Designing a minibinder against methionine sulfoxide reductase MsrA

The starting design is a 64-residue minibinder with three helices and no confidently predicted position on its target, the peptide methionine sulfoxide reductase MsrA from Bacteroidota. Every structure and binding outcome described here comes from computation, and none from experiment.

Target sequence: MNNNFDTAYFAGGCFWCTEAIFKKIKGVINVLPGYTGGKVDNPNYNTVSKGYTDHVEAVKITYDSKVIKYDQLLNIFFSTHDPTTINRQGNDVGSHYKSAIFYVNSNQLQSINIFLEKLKKQKIFNKDIVTQISKFSKFYLAEVEHINYYELNKFQPYCNFVIKPKIDKLIDEFKEYLD

Starting binder sequence: EYTMDDMDDDDQDFLKMMIKALLGIDDDEFEELLGGDDDDKKKRKKKLFKLYKIMRKWLQNQNQ

Backbone model:
């Protein structure tokens, strides 16, 4: 029996943004927003937003490894958020918005370390990458109103002024090379 | 500052992997992106460096 689905956990700031980006990627089967990295059990949006739980906003990505590889997911992750800011993502300030990767096995950890070394060598970023690299422990699914947020709330100011510009800019700058 | 002369073969392979991953394309599709001409290594490197600068500029705008 062939099992092609694997799991990746990324924190790239607001999980509405991260969810919206990865849902557009070929080979990504499902994306779920949630909380991880802290020690407090059963967190919710309000308690995580206060910064006392040590949880970050993150996504659980289920993907088909025959279609897309973990290194390709790493490329998308580092290409779609700022990994150089401590305890924020753009104007979203707070430790729950930090850049982080939670690896589920040693192969993912090795891939992360190799990817980071190459990013540094080629000076892809102007500043030091501060992404937290941690072993995955437990993922707490976000409240139902946060699931599929961008698609259900496209006309809200945050979607129009924060999420959509990131998506449009990526598409516009590589439009003629996208299939 | 990172320049085209700094971009060795390993760097080109990494940049290729980054572009392929970002766009979700395979090796054949990537080679079509570069014009399909492998005879002139310098022309290929120049196109890759142009893509590198575009990606870097895009990432820089994300750091606002």
């Amino acid at each position: 029996m062939n099992n092609n689905f694997d799991t990746a956990y990324f924190a790239g700031g607001c999980f509405w943004c991260t969810e919206a980006i990865f849902k557009k990627i070929k080979g990504v089967i499902n994306v779920l927003p949630g909380y991880t990295g802290g020690k407090v059990d059963n967190p919710n949006y309000n308690t995580v937003s206060k910064g006392y739980t040590d949880h970050v906003e993150a996504v659980k990505i289920t993907y088909d490894s025959k279609v897309i590889k973990y290194d390709q997911l790493l490329n998308i992750f580092f290409s779609t958020h700022d990994p150089t800011t401590i305890n924020r993502q753009g104007n979203d300030v707070g430790s729950h918005y930090k850049s982080a990767i939670f690896y589920v096995n040693s192969n993912q950890l090795q891939s992360i370390n190799i990817f980071l070394e190459k990013l540094k060598k080629q000076k892809i970023f102007n500043k030091d990458i501060v992404t937290q690299i941690s072993k995955f422990s437990k993922f707490y699914l976000a409240e139902v109103e946060h699931i599929n947020y961008y698609e259900l709330n496209k006309f809200q100011p945050y979607c129009n002024f924060v999420i959509k510009p990131k998506i449009d800019k990526l598409i516009d700058e590589f439009k003629e090379y996208l299939d | 500052e990172y320049t085209m002369d700094d971009m060795d073969d390993d760097d080109q392979d990494f940049l290729k992997m980054m572009i392929k991953a970002l766009l979700g394309i395979d090796d054949d599709e990537f080679e079509e992106l570069l014009g399909g001409d492998d005879d002139d290594k310098k022309k290929r490197k120049k196109k890759l460096f142009k893509l590198y600068k575009i990606m870097r500029k895009w990432l820089q705008n994300q750091n606002q």

Each round makes substitutions in the binder and compares the result with the best design so far.

1. What happens with Asp11Gln and Phe14Tyr, both in the first helix? Predicted binding is reduced. One substitution removes a negative charge and the other adds a hydroxyl to an aromatic ring. Neither version has a reliable pose, so there are no contacts to explain the loss.

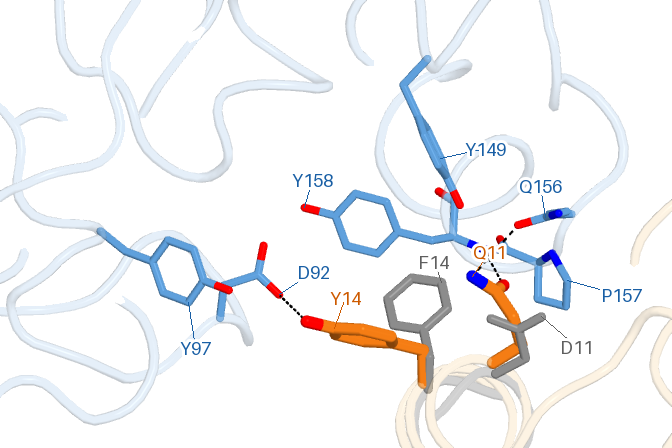
Asp11Gln and Phe14Tyr near target Asp92, Tyr97 and Tyr158, with the old binder laid onto the new pose, old side chains in gray, new ones in orange and target residues in blue. Each close-up shows one of several predicted models, with close polar atoms joined by dashes; the description keeps to bonds found in a majority of the models.

2. How does the design fare with Tyr52Asn and Asn61Ser in the third helix? The pair is predicted to be damaging. Both side chains shrink, and position 52 loses a ring that could cover nonpolar surface. The binder's placement stays uncertain, leaving the cause open.

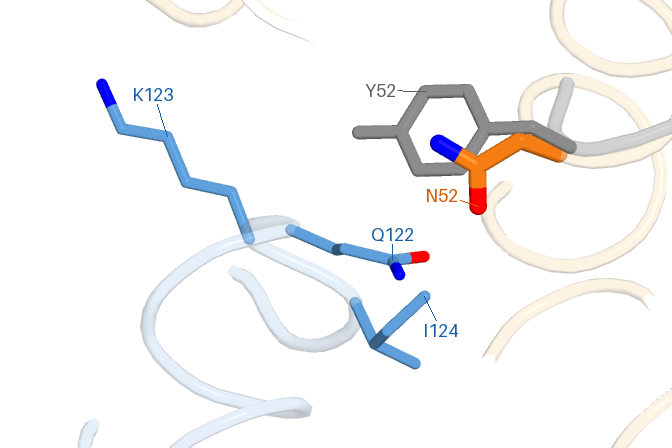
Tyr52Asn beside target Gln122, Lys123 and Ile124.

3. What follows from Tyr2Thr in the N-terminal loop and Phe14Trp in the first helix? Predicted binding is reduced. The loop gives up an aromatic ring while the helix gains a larger one, but no dependable interface emerges to show which matters.

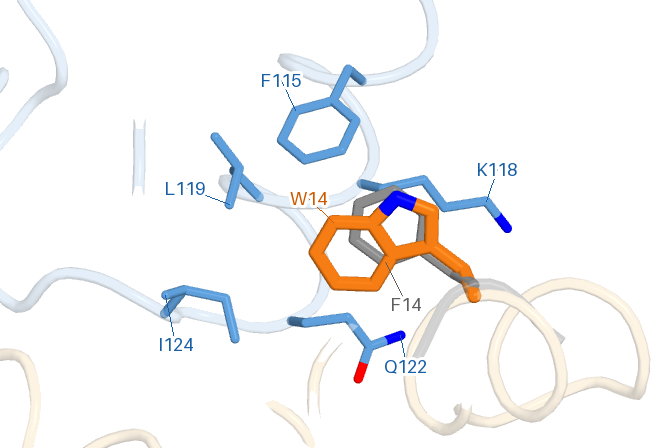
Phe14Trp with target Phe115, Lys118, Leu119, Gln122 and Ile124.

4. What is the effect of combining Phe14Tyr with Leu33Ile in the second helix? This combination is predicted to be damaging. Tyr14 has now appeared in two weaker variants, which casts suspicion on its hydroxyl. It has a companion substitution each time, however, and neither variant docks convincingly.

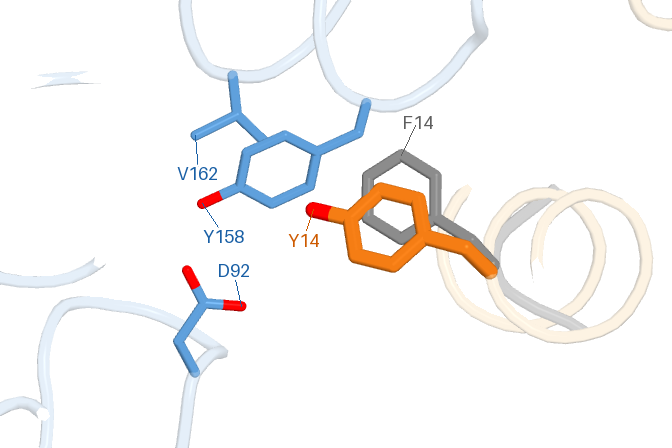
Phe14Tyr near target Asp92, Tyr158 and Val162, with the old binder laid onto the new pose.

5. How do Phe14Trp and Leu23Met, both in the first helix, affect the design? They are predicted to be tolerated, leaving it about level. Both positions remain hydrophobic, and the binder still has no settled site. The different result from round 3 shows why a pair's outcome cannot simply be assigned to the substitution it shares with another pair.

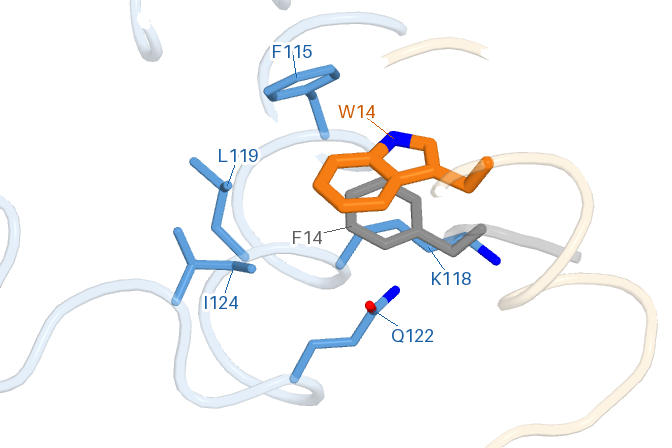
Phe14Trp among target Phe115, Lys118, Leu119, Gln122 and Ile124.

6. What comes of Leu59Val and Asn63Lys, toward the end of the third helix? Predicted binding is essentially unchanged. A shorter hydrophobic side chain and an extra positive charge leave the pose unresolved, and neither is kept.

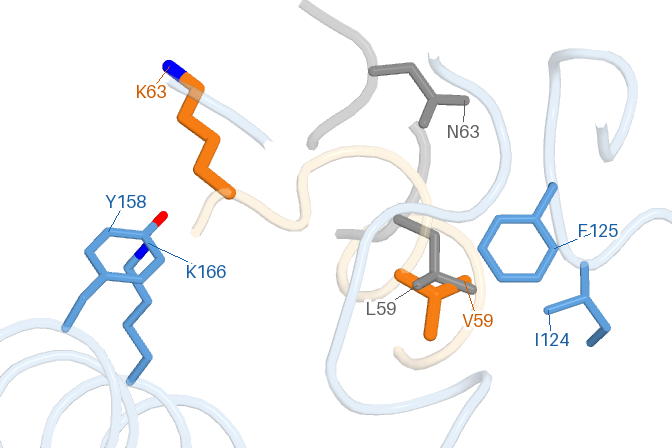
Leu59Val and Asn63Lys with target Ile124, Phe125, Tyr158 and Lys166, the old binder laid onto the new pose.

7. What do Asp8Tyr in the N-terminal loop and Asp11Ile in the first helix do? Together they are predicted to be damaging. Two carboxylates give way to uncharged, greasier side chains. As in round 1, losing Asp11 accompanies a decline, though no trustworthy contacts account for it.

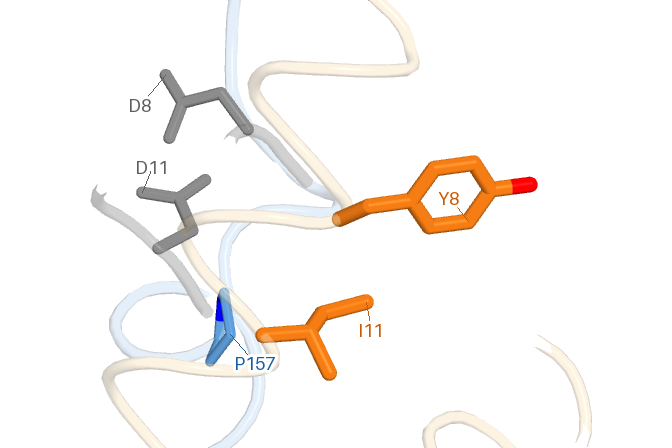
Asp8Tyr and Asp11Ile near target Pro157, with the old binder laid onto the new pose.

8. How does the binder respond to Tyr2Phe in the N-terminal loop and Arg56Lys in the third helix? Predicted binding is about unchanged. These conservative substitutions preserve a ring and a positive charge, and the placement remains uncertain. The starting design is still the best design so far.

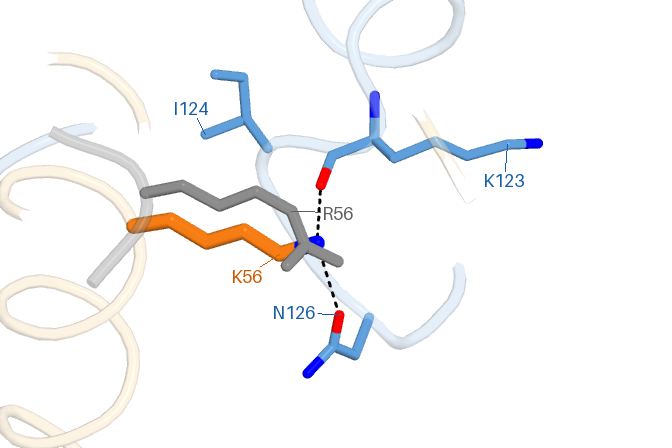
Arg56Lys beside target Lys123, Ile124 and Asn126.

9. What happens with Leu23Val in the first helix and Gln62Arg near the end of the third? Predicted binding is improved, and a confident pose appears. Val23 rests against target Ile167. Arg62 hydrogen-bonds to the backbone of target Phe78, Ser79 and His81 and lies against Ser79, Thr80 and His81. This is where a target helix ends, and exposed carbonyls at such a place typically suit arginine's long reach and positive charge. The compact valine may fit the neighboring hydrophobic surface better than leucine, but the two effects cannot be separated. Both substitutions are carried forward.

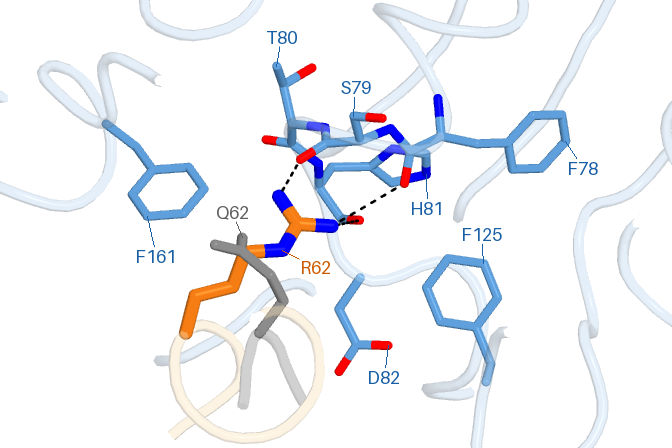
Gln62Arg with target Phe78, Ser79, Thr80, His81 and Asp82.

10. What is the result of Met17His in the first helix and Leu51Met in the third? The pair is predicted to be advantageous. Leu51 touches target Phe174, whereas the longer, more flexible Met51 reaches Leu178 as well. Position 17 gives up contact: methionine lies on target Phe115 and has a backbone hydrogen bond with Asn75, while histidine only grazes Asn75. Elsewhere, binder Asp11 and Met18 gain backbone hydrogen bonds with target Gln122 and Ser79, respectively. Met18 also trades target Ile124 for Phe115, and binder Arg62 leaves target Thr80. Wider hydrophobic coverage and a resettled first helix may explain the gain, and both substitutions stay.

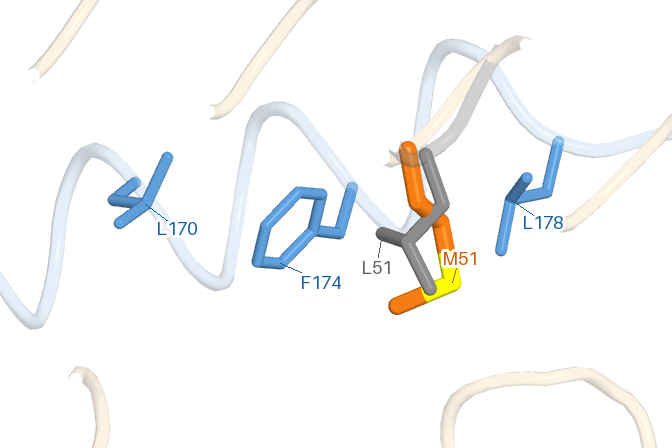
Leu51Met with target Leu170, Phe174 and Leu178.

11. How do the neighboring first-helix substitutions Leu22Trp and Val23Leu turn out? Predicted binding is sharply reduced, and the confident pose is lost. In the best design so far, Leu22 sits against target Ser79 and Leu170, and Val23 against Ile171 and Phe174. Enlarging both side chains plausibly crowds this closely packed surface. Leucine and methionine at position 23 appear only in designs without a reliable pose, which fits a preference for valine, although Trp22 could be responsible here. The variant is dropped.

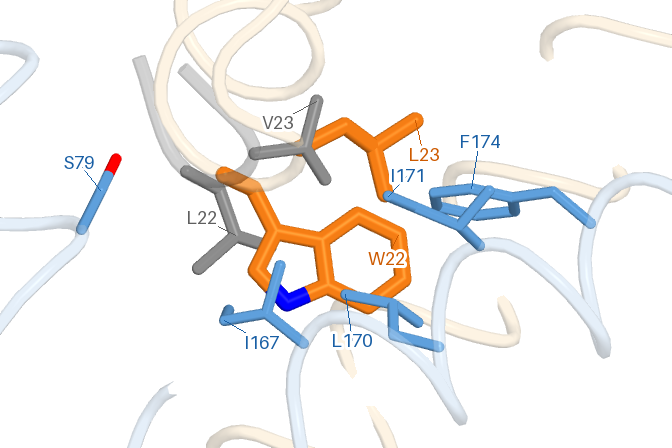
Leu22Trp and Val23Leu with target Ser79, Ile167, Leu170, Ile171 and Phe174, the variant laid onto the earlier design's pose.

12. What about Phe14Leu in the first helix with Arg62Met in the third? These are predicted to be severely damaging, and the binder no longer has a definite placement. Before the change, Phe14 covers target Phe115, Lys118 and Leu119. Arg62 hydrogen-bonds to the backbone of target Ser79 and His81, touches His81 and Asp82, and has a backbone hydrogen bond with Lys166. Leucine offers less surface than a phenyl ring, and methionine's side chain cannot donate arginine's hydrogen bonds. Either loss could explain the result, and neither substitution is kept.

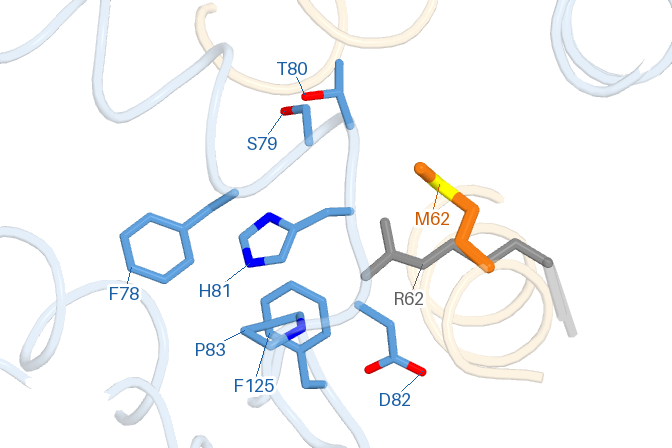
Arg62Met with target Phe78, Ser79, His81 and Asp82, the variant laid onto the earlier design's pose.

13. Where do Met18Phe in the first helix and Asn61Lys in the third leave the design? Predicted binding is greatly improved. Met18 touches target Phe115 and Leu119 and has a backbone hydrogen bond with Ser79. Phe18 gives up that bond and Phe115, but packs against Phe78, Ser79, Leu119 and Ile124, a largely hydrophobic patch suited to a broad, rigid ring. Position 61 makes no persistent target contact with either side chain, so Phe18 is the likelier cause, though it is not tested alone. Binder Met55 also gains target Phe174, and binder Asn63 gains target Asp82. Meanwhile, binder Leu59 leaves target Phe125, and Arg62 stops packing against His81 and Asp82. Both substitutions are carried forward.

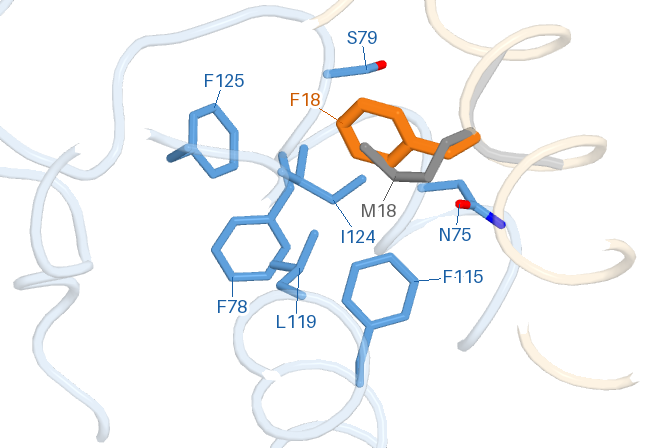
Met18Phe among target Phe78, Ser79, Phe115, Leu119 and Ile124.

14. What do Tyr2Trp in the N-terminal loop and Asp11Glu in the first helix bring? Predicted binding is strongly reduced. Tyr2 lies along target Lys121, Gln122 and Lys123, but Trp2 touches only Gln122. Glu11 keeps aspartate's salt bridge with Lys121 and backbone hydrogen bond with Gln122, yet no longer packs against Gln122. Binder Asp8 loses its own salt bridge with Lys121, Val23 leaves target Ile167, and Arg62 loses its bond to target Ser79. There are also gains: binder His17 forms a backbone hydrogen bond with target Asn75, and binder Phe18 and Leu59 reach target Phe125. The larger side chains may shift the binder enough to loosen distant contacts, despite preserving charge and aromatic character. The pair is set aside.

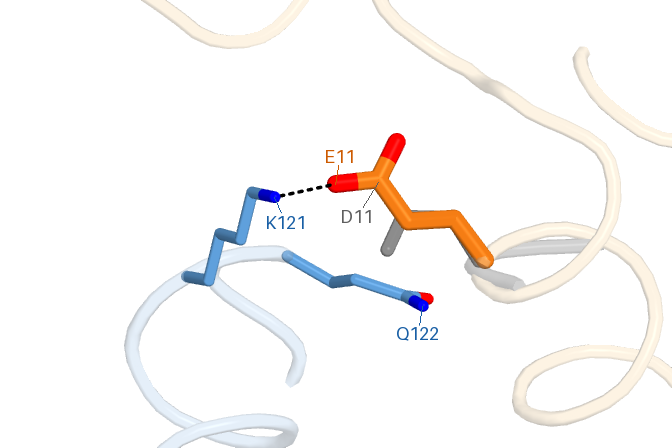
Asp11Glu beside target Lys121 and Gln122.

15. How does the design fare with Glu1Asp at the N-terminus and Phe14Asn in the first helix? The pair is predicted to be highly damaging, with no reliable pose remaining. Glu1 only brushes target Lys123, whereas Phe14 packs against target Phe115, Leu119 and Lys118, whose side chain has a long nonpolar stem. A small polar asparagine would cover this surface poorly, making it the more probable cause. That reading agrees with round 12, though both rounds change a second position.

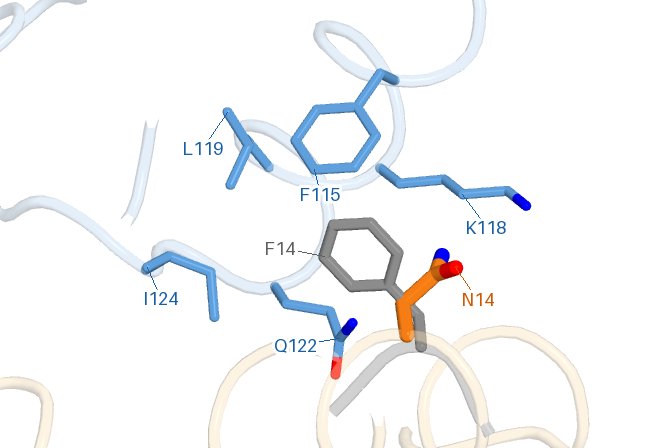
Phe14Asn with target Phe115, Lys118, Leu119, Gln122 and Ile124, the variant laid onto the earlier design's pose.

The best design overall comes from round 13 and carries Met17His, Met18Phe, Leu23Val, Leu51Met, Asn61Lys and Gln62Arg. Its predicted binding is greatly improved over the start, and its modelled interface is confident.

Final binder sequence: EYTMDDMDDDDQDFLKHFIKALVGIDDDEFEELLGGDDDDKKKRKKKLFKMYKIMRKWLQKRNQ

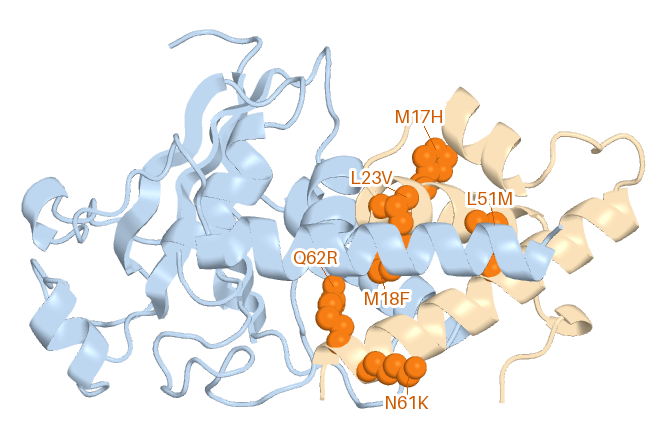
The final complex, with the target in pale blue, the binder in pale orange and the side chains that differ from the start as orange spheres.

What does this target want from a binder? The predictions favor hydrophobic coverage of two patches. On one, binder Phe14 and Phe18 spread their rings over target Phe78, Phe115, Leu119 and Ile124. On the other, binder Leu22, a compact Val23 and a flexible Met51 cover target Ile167, Leu170, Ile171, Phe174 and Leu178, supported by binder Ile19, Leu33, Ile54, Met55 and Trp58.

Around these patches, the predictions favor well-placed polar groups. Binder Arg62 donates hydrogen bonds to the backbone of target Ser79 and His81, while binder Tyr52 and Arg56 bond to the target backbone around Lys123. Short acidic side chains at binder positions 8 and 11 pair with target Lys121, with binder Tyr2 lying alongside.

Since every round pairs two substitutions, advice on single positions remains an inference. The predictions argue against shrinking Phe14 or making it more polar, removing the hydrogen-bond donors of Arg62, and adding bulk at binder positions 22 and 23 or at 2 and 11.